# A minibinder for a Rhizobium winged helix-turn-helix regulator

The target was a winged helix-turn-helix transcriptional regulator from Rhizobium leguminosarum.

Target sequence: MSRASSLADRLARLVQAGVLRKVPFNAGERFEYRFTEIGLDLYKPMLVMMAWGDRWLSDGKPTMRLRHKACGQDFSAIVVCSECKKPISSKDTDYILRYPFDL

Starting binder sequence: MKTDEEQKEIWKRLEKIAKEAEKMNLQELIAGFLISYQKAMNSGGDELGIVAAALYFLKFLEKFPEWLKENQ

The two are predicted to dock like this:
């Protein structure tokens, strides 16, 4: 059984994983935490996880609503192809591996 | 520029957030991440919101093994 990690231990893990970075201020005497580009890019996967969780974990009761400022509508994330912008289904995808992989 | 008092208050609030996250379910953790992220971006990258979002994300990842056990 693991113990609860201290706040400092959690932040160190987030820095080591590259989600956060420490930025010096006050002539290098102190640090503050900022997102890396990796950290900033976590928004979209978490939007997709929200859509999944609202459908399957909420008993039909989402925890919050998000509004898209540009169109004014409440929204949920969908996944589309980067090239043609149409929705993706597993039935419509193939994959190519860079290494041997047997199922 | 943050003072020593301001930084201590931020840390205290982050400790409270981390402790409360232990009791949150997967959906609450997802919402906590998105809310904290949006508040940080709306305030020009406020450190409290950034770190809170990252803590909710980390706890969200940690909760999947627990969620699987609860659904046995």
């Amino acid at each position: 059984m693991s113990r609860a990690s201290s706040l400092a231990d959690r932040l160190a893990r987030l820095v080591q994983a590259g989600v956060l970075r420490k930025v010096p201020f006050n002539a290098g005497e102190r640090f503050e935490y900022r997102f890396t580009e990796i950290g900033l890019d976590l928004y979209k996967p978490m939007l997709v996880m929200m859509a999944w969780g609202d459908r399957w974990l909420s008993d039909g009761k989402p925890t919050m609503r998000l509004r898209h400022k540009a169109c004014g509508q409440d929204f949920s994330a969908i996944v589309v192809c980067s090239e043609c912008k149409k929705p993706i289904s597993s039935k419509d995808t193939d994959y190519i591996l860079r290494y041997p992989f047997d199922l | 520029m943050k003072t020593d008092e301001e930084q201590k208050e931020i840390w205290k609030r982050l400790e409270k957030i981390a402790k409360e996250a232990e009791k949150m379910n997967l959906q609450e953790l997802i919402a906590g991440f998105l809310i904290s992220y949006q508040k940080a971006m709306n305030s020009g990258g406020d450190e409290l919101g950034i770190v809170a979002a990252a803590l909710y994300f980390l706890k969200f990842l940690e909760k999947f093994p627990e969620w699987l056990k609860e659904n046995q």

Every structure and binding effect here was computed by a prediction model, not measured at the bench.

## Helix 2 and its neighbors

We began with Y37H, in the binder's second helix. Y37 lay against target F35, L40 and Y43 and hydrogen-bonded to the L40 backbone. The change decreased predicted affinity. Histidine kept those contacts and added a bond to the target's G39 backbone, while packing elsewhere against target L7 and L14 was lost. The local contacts did not explain the decline.

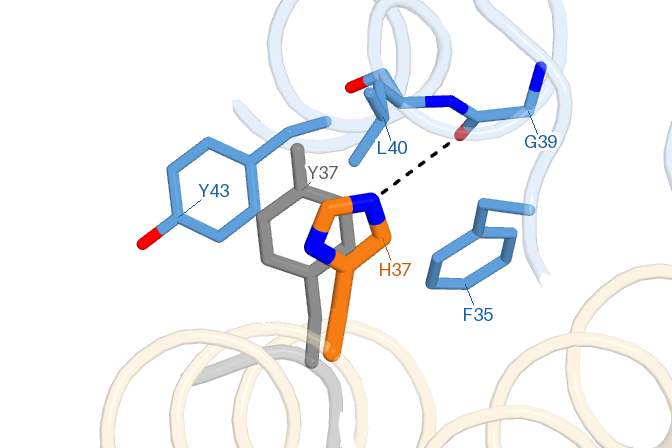
Y37H beside target F35, G39, L40 and Y43, with the old side chain gray, the new one orange and target residues blue. Here and below, any dashes link polar atoms that lie close in one sampled model; the description keeps to bonds found in a majority of the models.

Next came Q27M+F33L+Y37P+E47Q. Besides Y37, this replaced Q27, which touched target G53 and T63; F33, on target L42, Y43 and M46; and E47, on target E32 and Y33. The modelled interface bound far worse. No reliable arrangement emerged; proline may have disrupted helix 2, though its effect was not isolated.

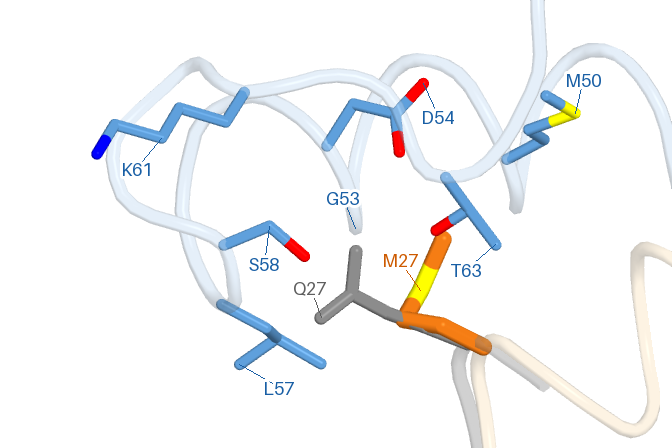
Q27M near target G53, D54, L57 and T63.

In L26D+D46M+F64M, the original L26 rested on target L57, loop residue D46 grazed target R34, and F64 met target W52. Per the model, the changes probably impaired recognition severely. Aspartate hardly reached L57, and neither methionine held a contact, suggesting that the lost hydrophobic packing mattered.

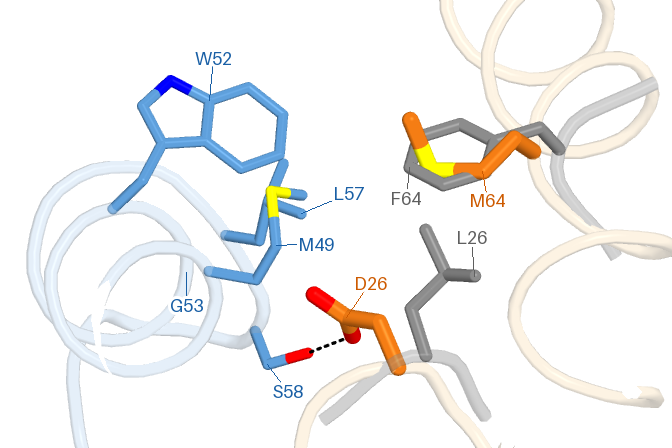
L26D and F64M near target M49, W52 and L57.

## Around target L7 and R10

L58Q altered a helix 3 leucine that lay against target R10, R13 and L14. Predicted affinity rose, and this variant became the working design. Glutamine still packed against target R10 and L14, and it hydrogen-bonded to both the side chain and backbone of R10. A neutral amide apparently suited this partly polar site.

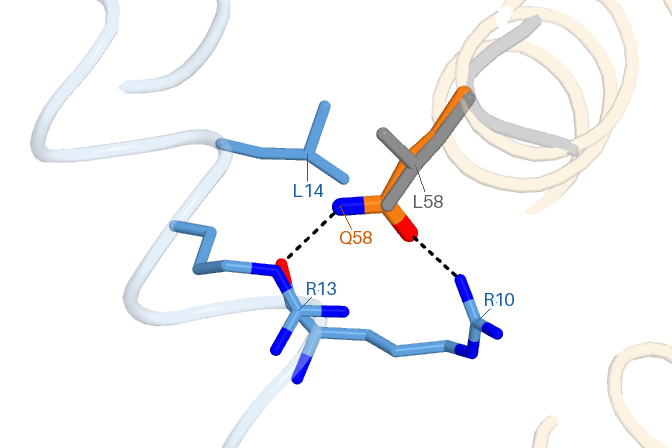
L58Q beside target R10, R13 and L14.

We then had W11F+I35Y+F64I. In helix 1, W11 covered target L7, A8 and L11; I35 touched target M64, and F64 touched target M49 and W52. The complex was predicted to form about as readily, and the changes were not kept. F11 retained target L7 and L11, Y35 retained M64, and I64 lost steady contact. So binder F64 seemed dispensable here, hinting that it was not the main problem earlier.

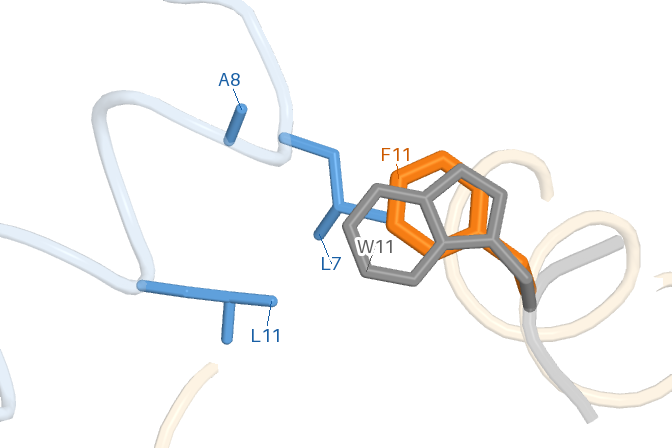
W11F beside target L7, A8 and L11.

W11R+A31P+Q58E replaced that same tryptophan, an alanine against target M64, and the glutamine bonded to target R10. Together they decreased predicted affinity. R11 only brushed the target, and P31 still touched M64. E58 traded its hydrogen bonds for salt bridges to target R10 and R13. Those charge pairs perhaps could not offset reduced packing and a proline within helix 2.

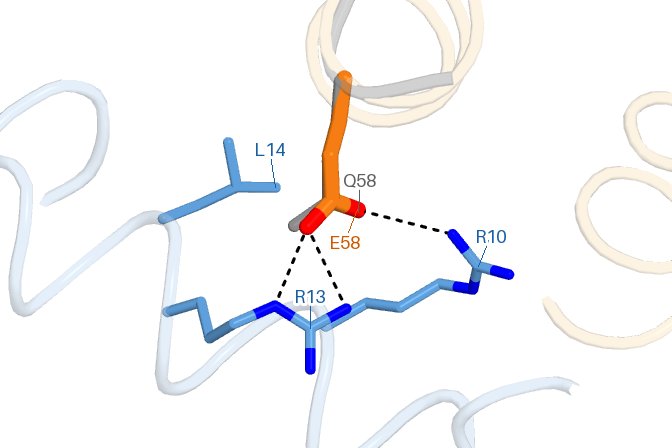
Q58E beside target R10, R13 and L14.

In E15Q+A31L+Y37M, the old residues touched, respectively, target L7, target M64, and the target patch of F35, L40 and Y43. The interface was predicted to bind worse. Q15 gained target A4 and L31 gained target M50, but M37 lost both packing and backbone bonding with L40. That loss plausibly outweighed the additions.

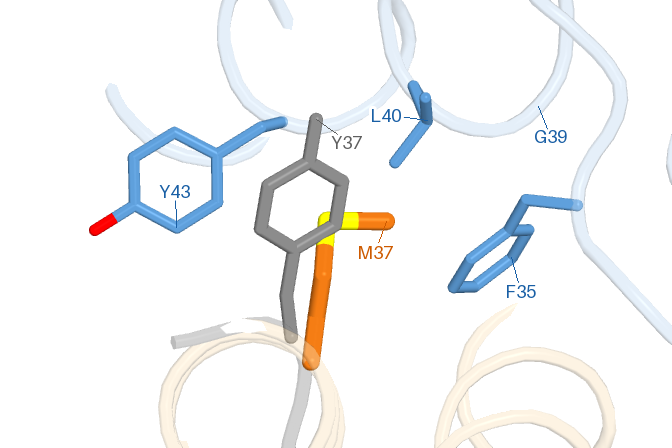
Y37M among target F35, G39, L40 and Y43.

L26N+I35L+Y37N+L55A changed the tyrosine on that patch again, along with L26 on target L57, I35 on target M64, and L55 on target L7 and R10. According to the model, recognition probably suffered greatly. The binder could not be placed with confidence. Shrinking three packing side chains at once may have removed too much nonpolar surface.

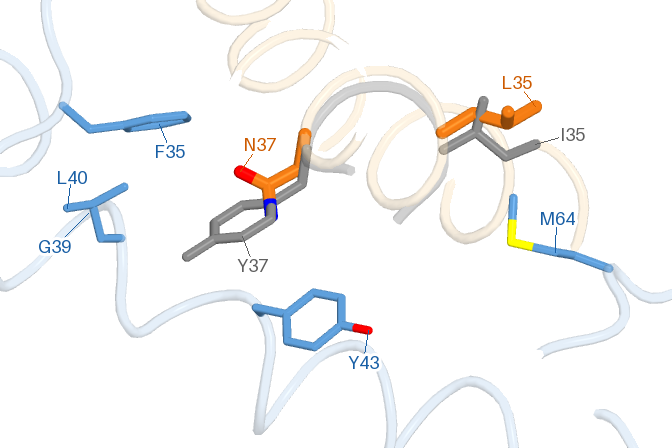
Y37N and I35L near target F35, L40, Y43 and M64.

A18L enlarged a helix 1 alanine that had no consistent target contact. Predicted affinity stayed about level, and the working design stood. Leucine reached target L7 and R10, but binder E22 lost its salt bridge to R10 and binder L34 lost target M46. The gains and losses may have cancelled.

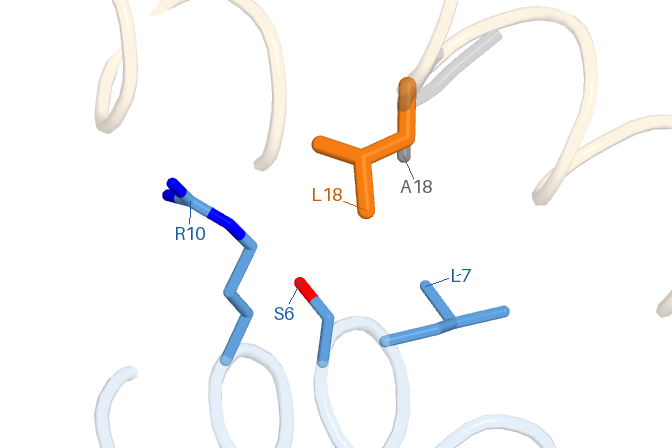
A18L beside target S6, L7 and R10.

## Helix 3 and the binder's N-terminus

A54K replaced a helix 3 alanine tucked against target L14 and L20. The complex was expected to form far less readily. There was no trustworthy structure to inspect, but a long, charged side chain was probably a poor match for this snug, hydrophobic spot.

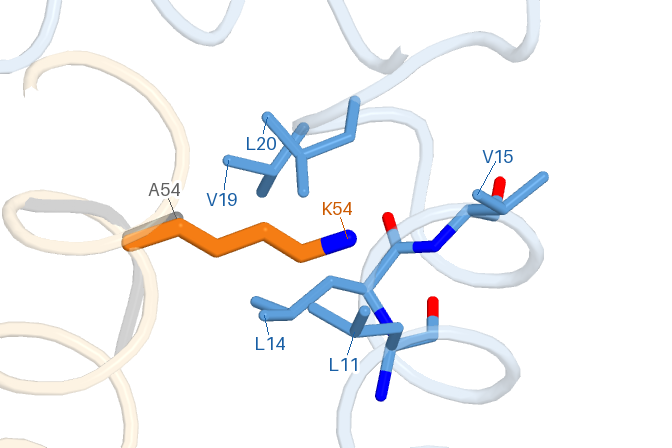
A54K laid onto the earlier design's pose, near target L11, L14, V19 and L20.

In M1H+W11R+A18L+G49Q, only W11 had held steady contacts, with target L7, A8 and L11. The changes increased predicted affinity, and all four entered the working design. H1 met target F25 and L18 met target L7 and R10, while R11 merely skimmed L7 and Q49 had no lasting target partner. Leucine may have compensated for the missing tryptophan, but it had been neutral alone, and no single change could take the credit.

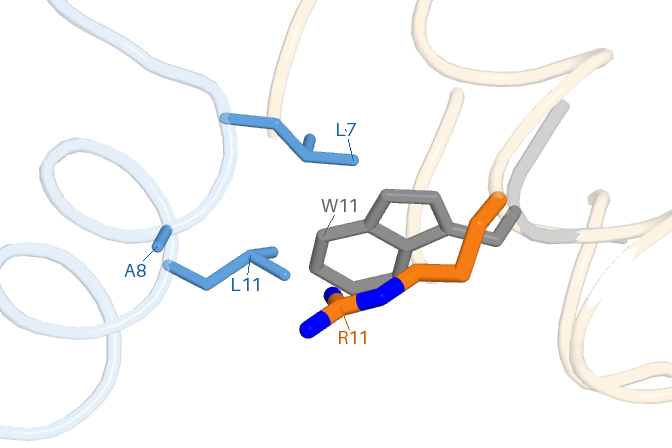
W11R beside target L7, A8 and L11.

E47D+V51P+L55M+E62I ran along helix 3. E47 bonded to the backbone of target Y33, V51 packed against that tyrosine, L55 touched target L7 and R10, and E62 paired with target R10 and R13. The modelled interface bound much worse. D47 lost the backbone bond but stayed near the negative target E32, M55 touched target L7 and L11, and P51 and I62 made only glancing contact. Helix distortion and lost polar bonds were both plausible causes.

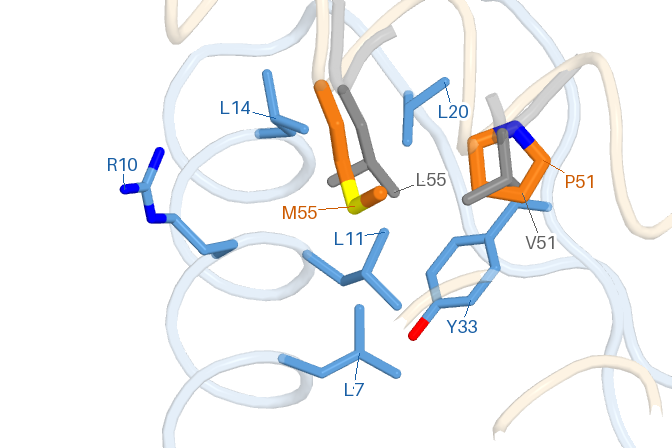
L55M and V51P near target L7, L11, L20 and Y33.

Then came K2N+I50L+F60M+W67P. K2 formed a salt bridge with target E32, I50 lay on target R34 and F35, F60 on target M46 and M49, and W67 on target W52 and L57. Per the model, recognition was probably much impaired. N2 made a backbone hydrogen bond to target R30, but L50 kept only F35, M60 only M46, and P67 nothing steady. Thinner packing along helix 3 likely contributed.

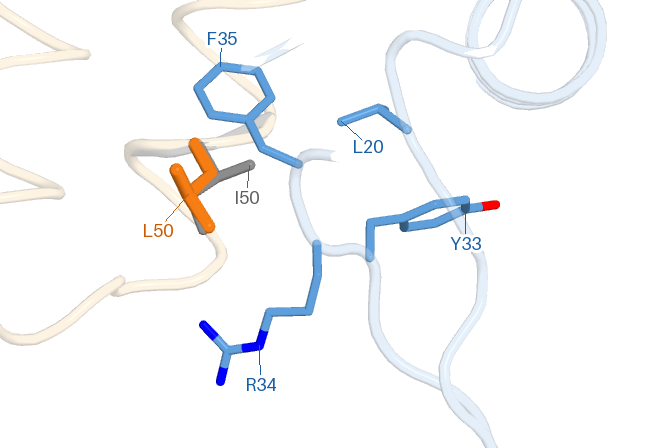
I50L near target L20, Y33, R34 and F35.

## Around target F35 and Y43

K2P+Y37H+P65A replaced the lysine paired with target E32, the tyrosine on target F35, L40 and Y43, and a helix 3 proline without stable target contact. Predicted affinity rose, and the working design took all three changes. P2 settled against target F25, and H37 bonded to the target's G39 and L40 backbones. Y37H alone had hurt the starting design, so the benefit may have come from P2, from A65 steadying its helix, or from histidine's new context.

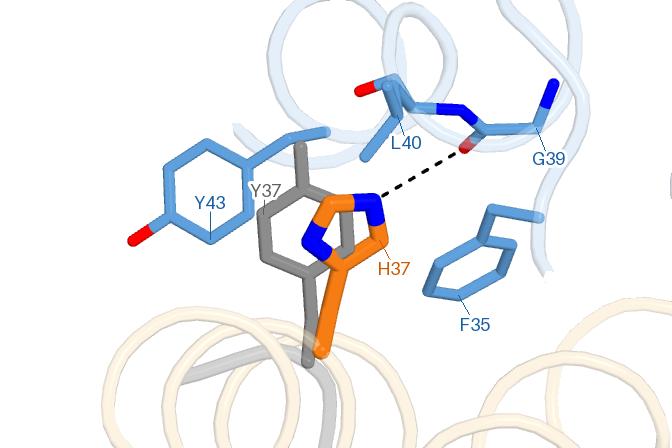
Y37H among target F35, G39, L40 and Y43.

For N42Q+I50F+A54K, N42 had grazed target K69, I50 had touched target R34 and F35, and A54 had faced target L14 and L20. The complex was predicted to form much less readily. F50 added target L20 and K54 stretched to target G39, while binder H37 lost both backbone bonds and its contact with F35. Crowding seemed likely, consistent with A54K alone.

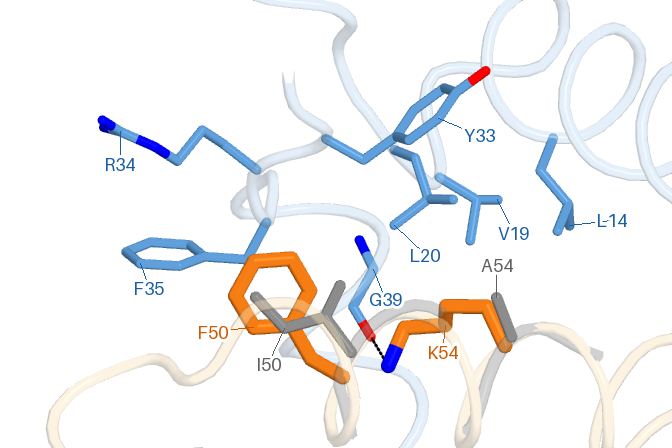
I50F and A54K near target L14, L20, F35 and G39.

Q7W+I50F+L55W+F60R replaced Q7, hydrogen-bonded to target R30 and F31, and three helix 3 residues whose target partners included F35, L7 and M49, respectively. The changes sharply decreased predicted affinity. W7 lost the bonds, W55 lost L7 and R60 lost M49, although F50 kept its contacts. Extra bulk and a charge beside the target's methionines may both have been costly.

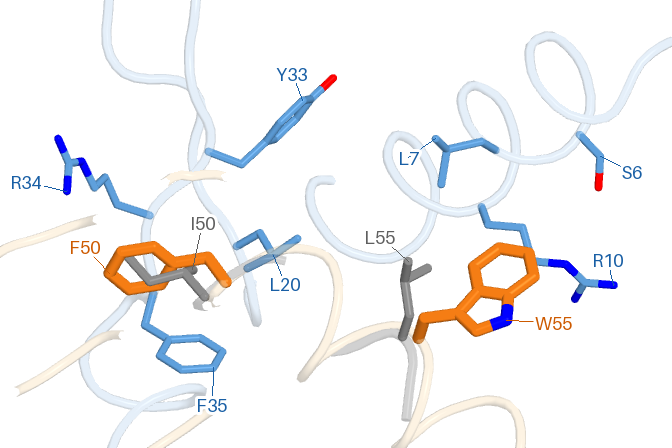
I50F and L55W near target L7, R10, R34 and F35.

I50V+Q58N+E62S shortened three side chains: I50 on target R34 and F35, Q58 on target R10 and L14, and E62, salt-bridged to R10. The interface bound worse in the prediction. V50 kept its partners, N58 kept the hydrogen bond but not the packing, and S62 lost the bridge. Reach toward target R10 seemed to matter.

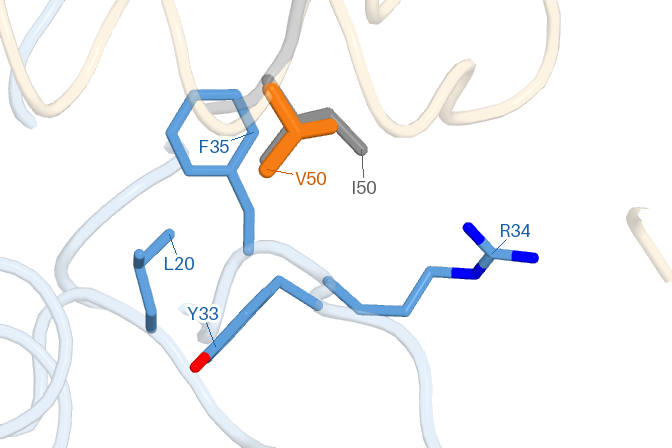
I50V near target L20, Y33, R34 and F35.

Q7V+F33I+L34K+F57M changed the glutamine bonded to target R30 and F31, plus three hydrophobic residues gathered around target M46. The model indicated that recognition probably deteriorated greatly. V7 lost its bonds, I33 shifted to target M50, and M57 lost target L42. K34 found a salt bridge with target D54 but left target Y43, M46 and L47, apparently a poor exchange in this nonpolar core.

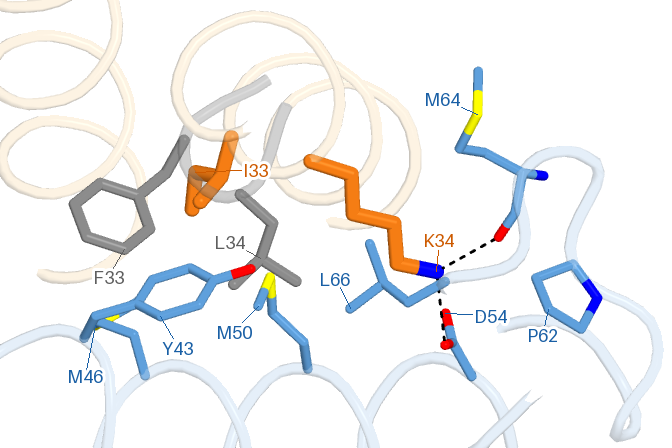
L34K and F33I near target Y43, M46, M50, D54 and M64.

In E47W+I50F+F60L, E47 had bonded to the target's Y33 backbone, I50 had met target R34 and F35, and F60 had covered target M46 and M49. Predicted affinity fell steeply. W47 lay against target E32 and Y33 without the hydrogen bond, F50 kept its partners, and L60 lost M49. Removing the like-charge pairing with E32 apparently could not repay those losses. Every variant carrying I50F fared badly, but none tested it alone.

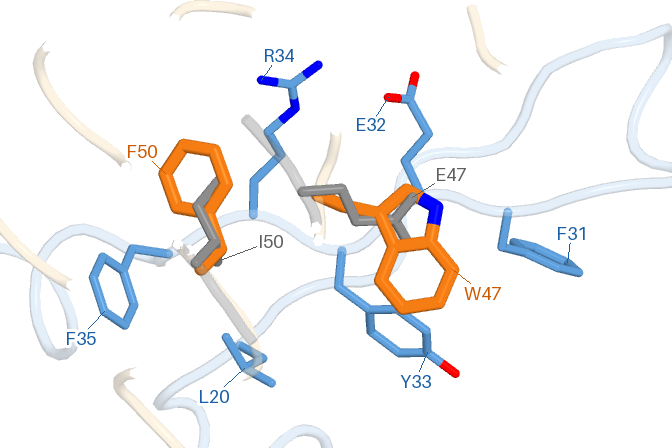
I50F and E47W near target E32, Y33, R34 and F35.

## The interface as a whole

The best design carried M1H+K2P+W11R+A18L+Y37H+G49Q+L58Q+P65A. It was predicted to bind far better than the start, with a confidently modelled interface.

Final binder sequence: HPTDEEQKEIRKRLEKILKEAEKMNLQELIAGFLISHQKAMNSGGDELQIVAAALYFQKFLEKFAEWLKENQ

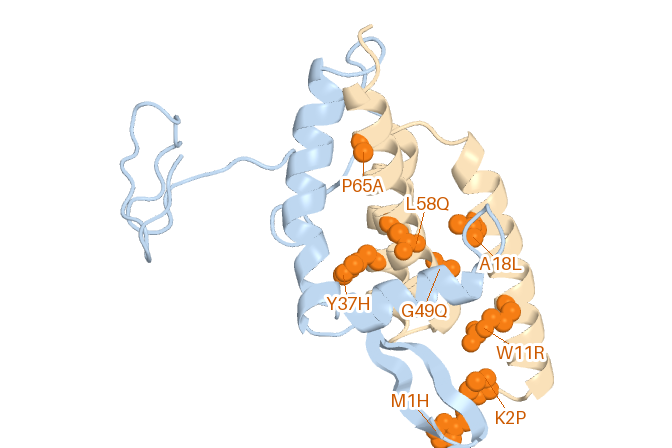
The final complex, with the target pale blue, the binder pale orange and side chains that differ from the start as orange spheres.

So what did this target want? The predictions favored a hydrophobic center, with binder I30, F33, L34, F57 and F60 covering the target helix around Y43 and M46, and L26 and W67 covering target L57. They favored a small residue at binder position 54 and retained aliphatic ones at 50 and 55. At 37, the leading designs had a hydrogen-bonding ring, tyrosine or histidine depending on context.

Around that center, they favored polar side chains with enough reach. Binder Q58 against target R10 was the only gain traced to one change. Binder E62 on R10, Q7 on target R30 and F31, and E47 on target Y33 had support only from combined changes, as did H1 and P2 on target F25.

The predictions argued most directly against lysine at binder position 54. With less certainty, they disfavored charges at 26, 34 and 60, bulky aromatics at 50 and 55, and new prolines in the contacting helices.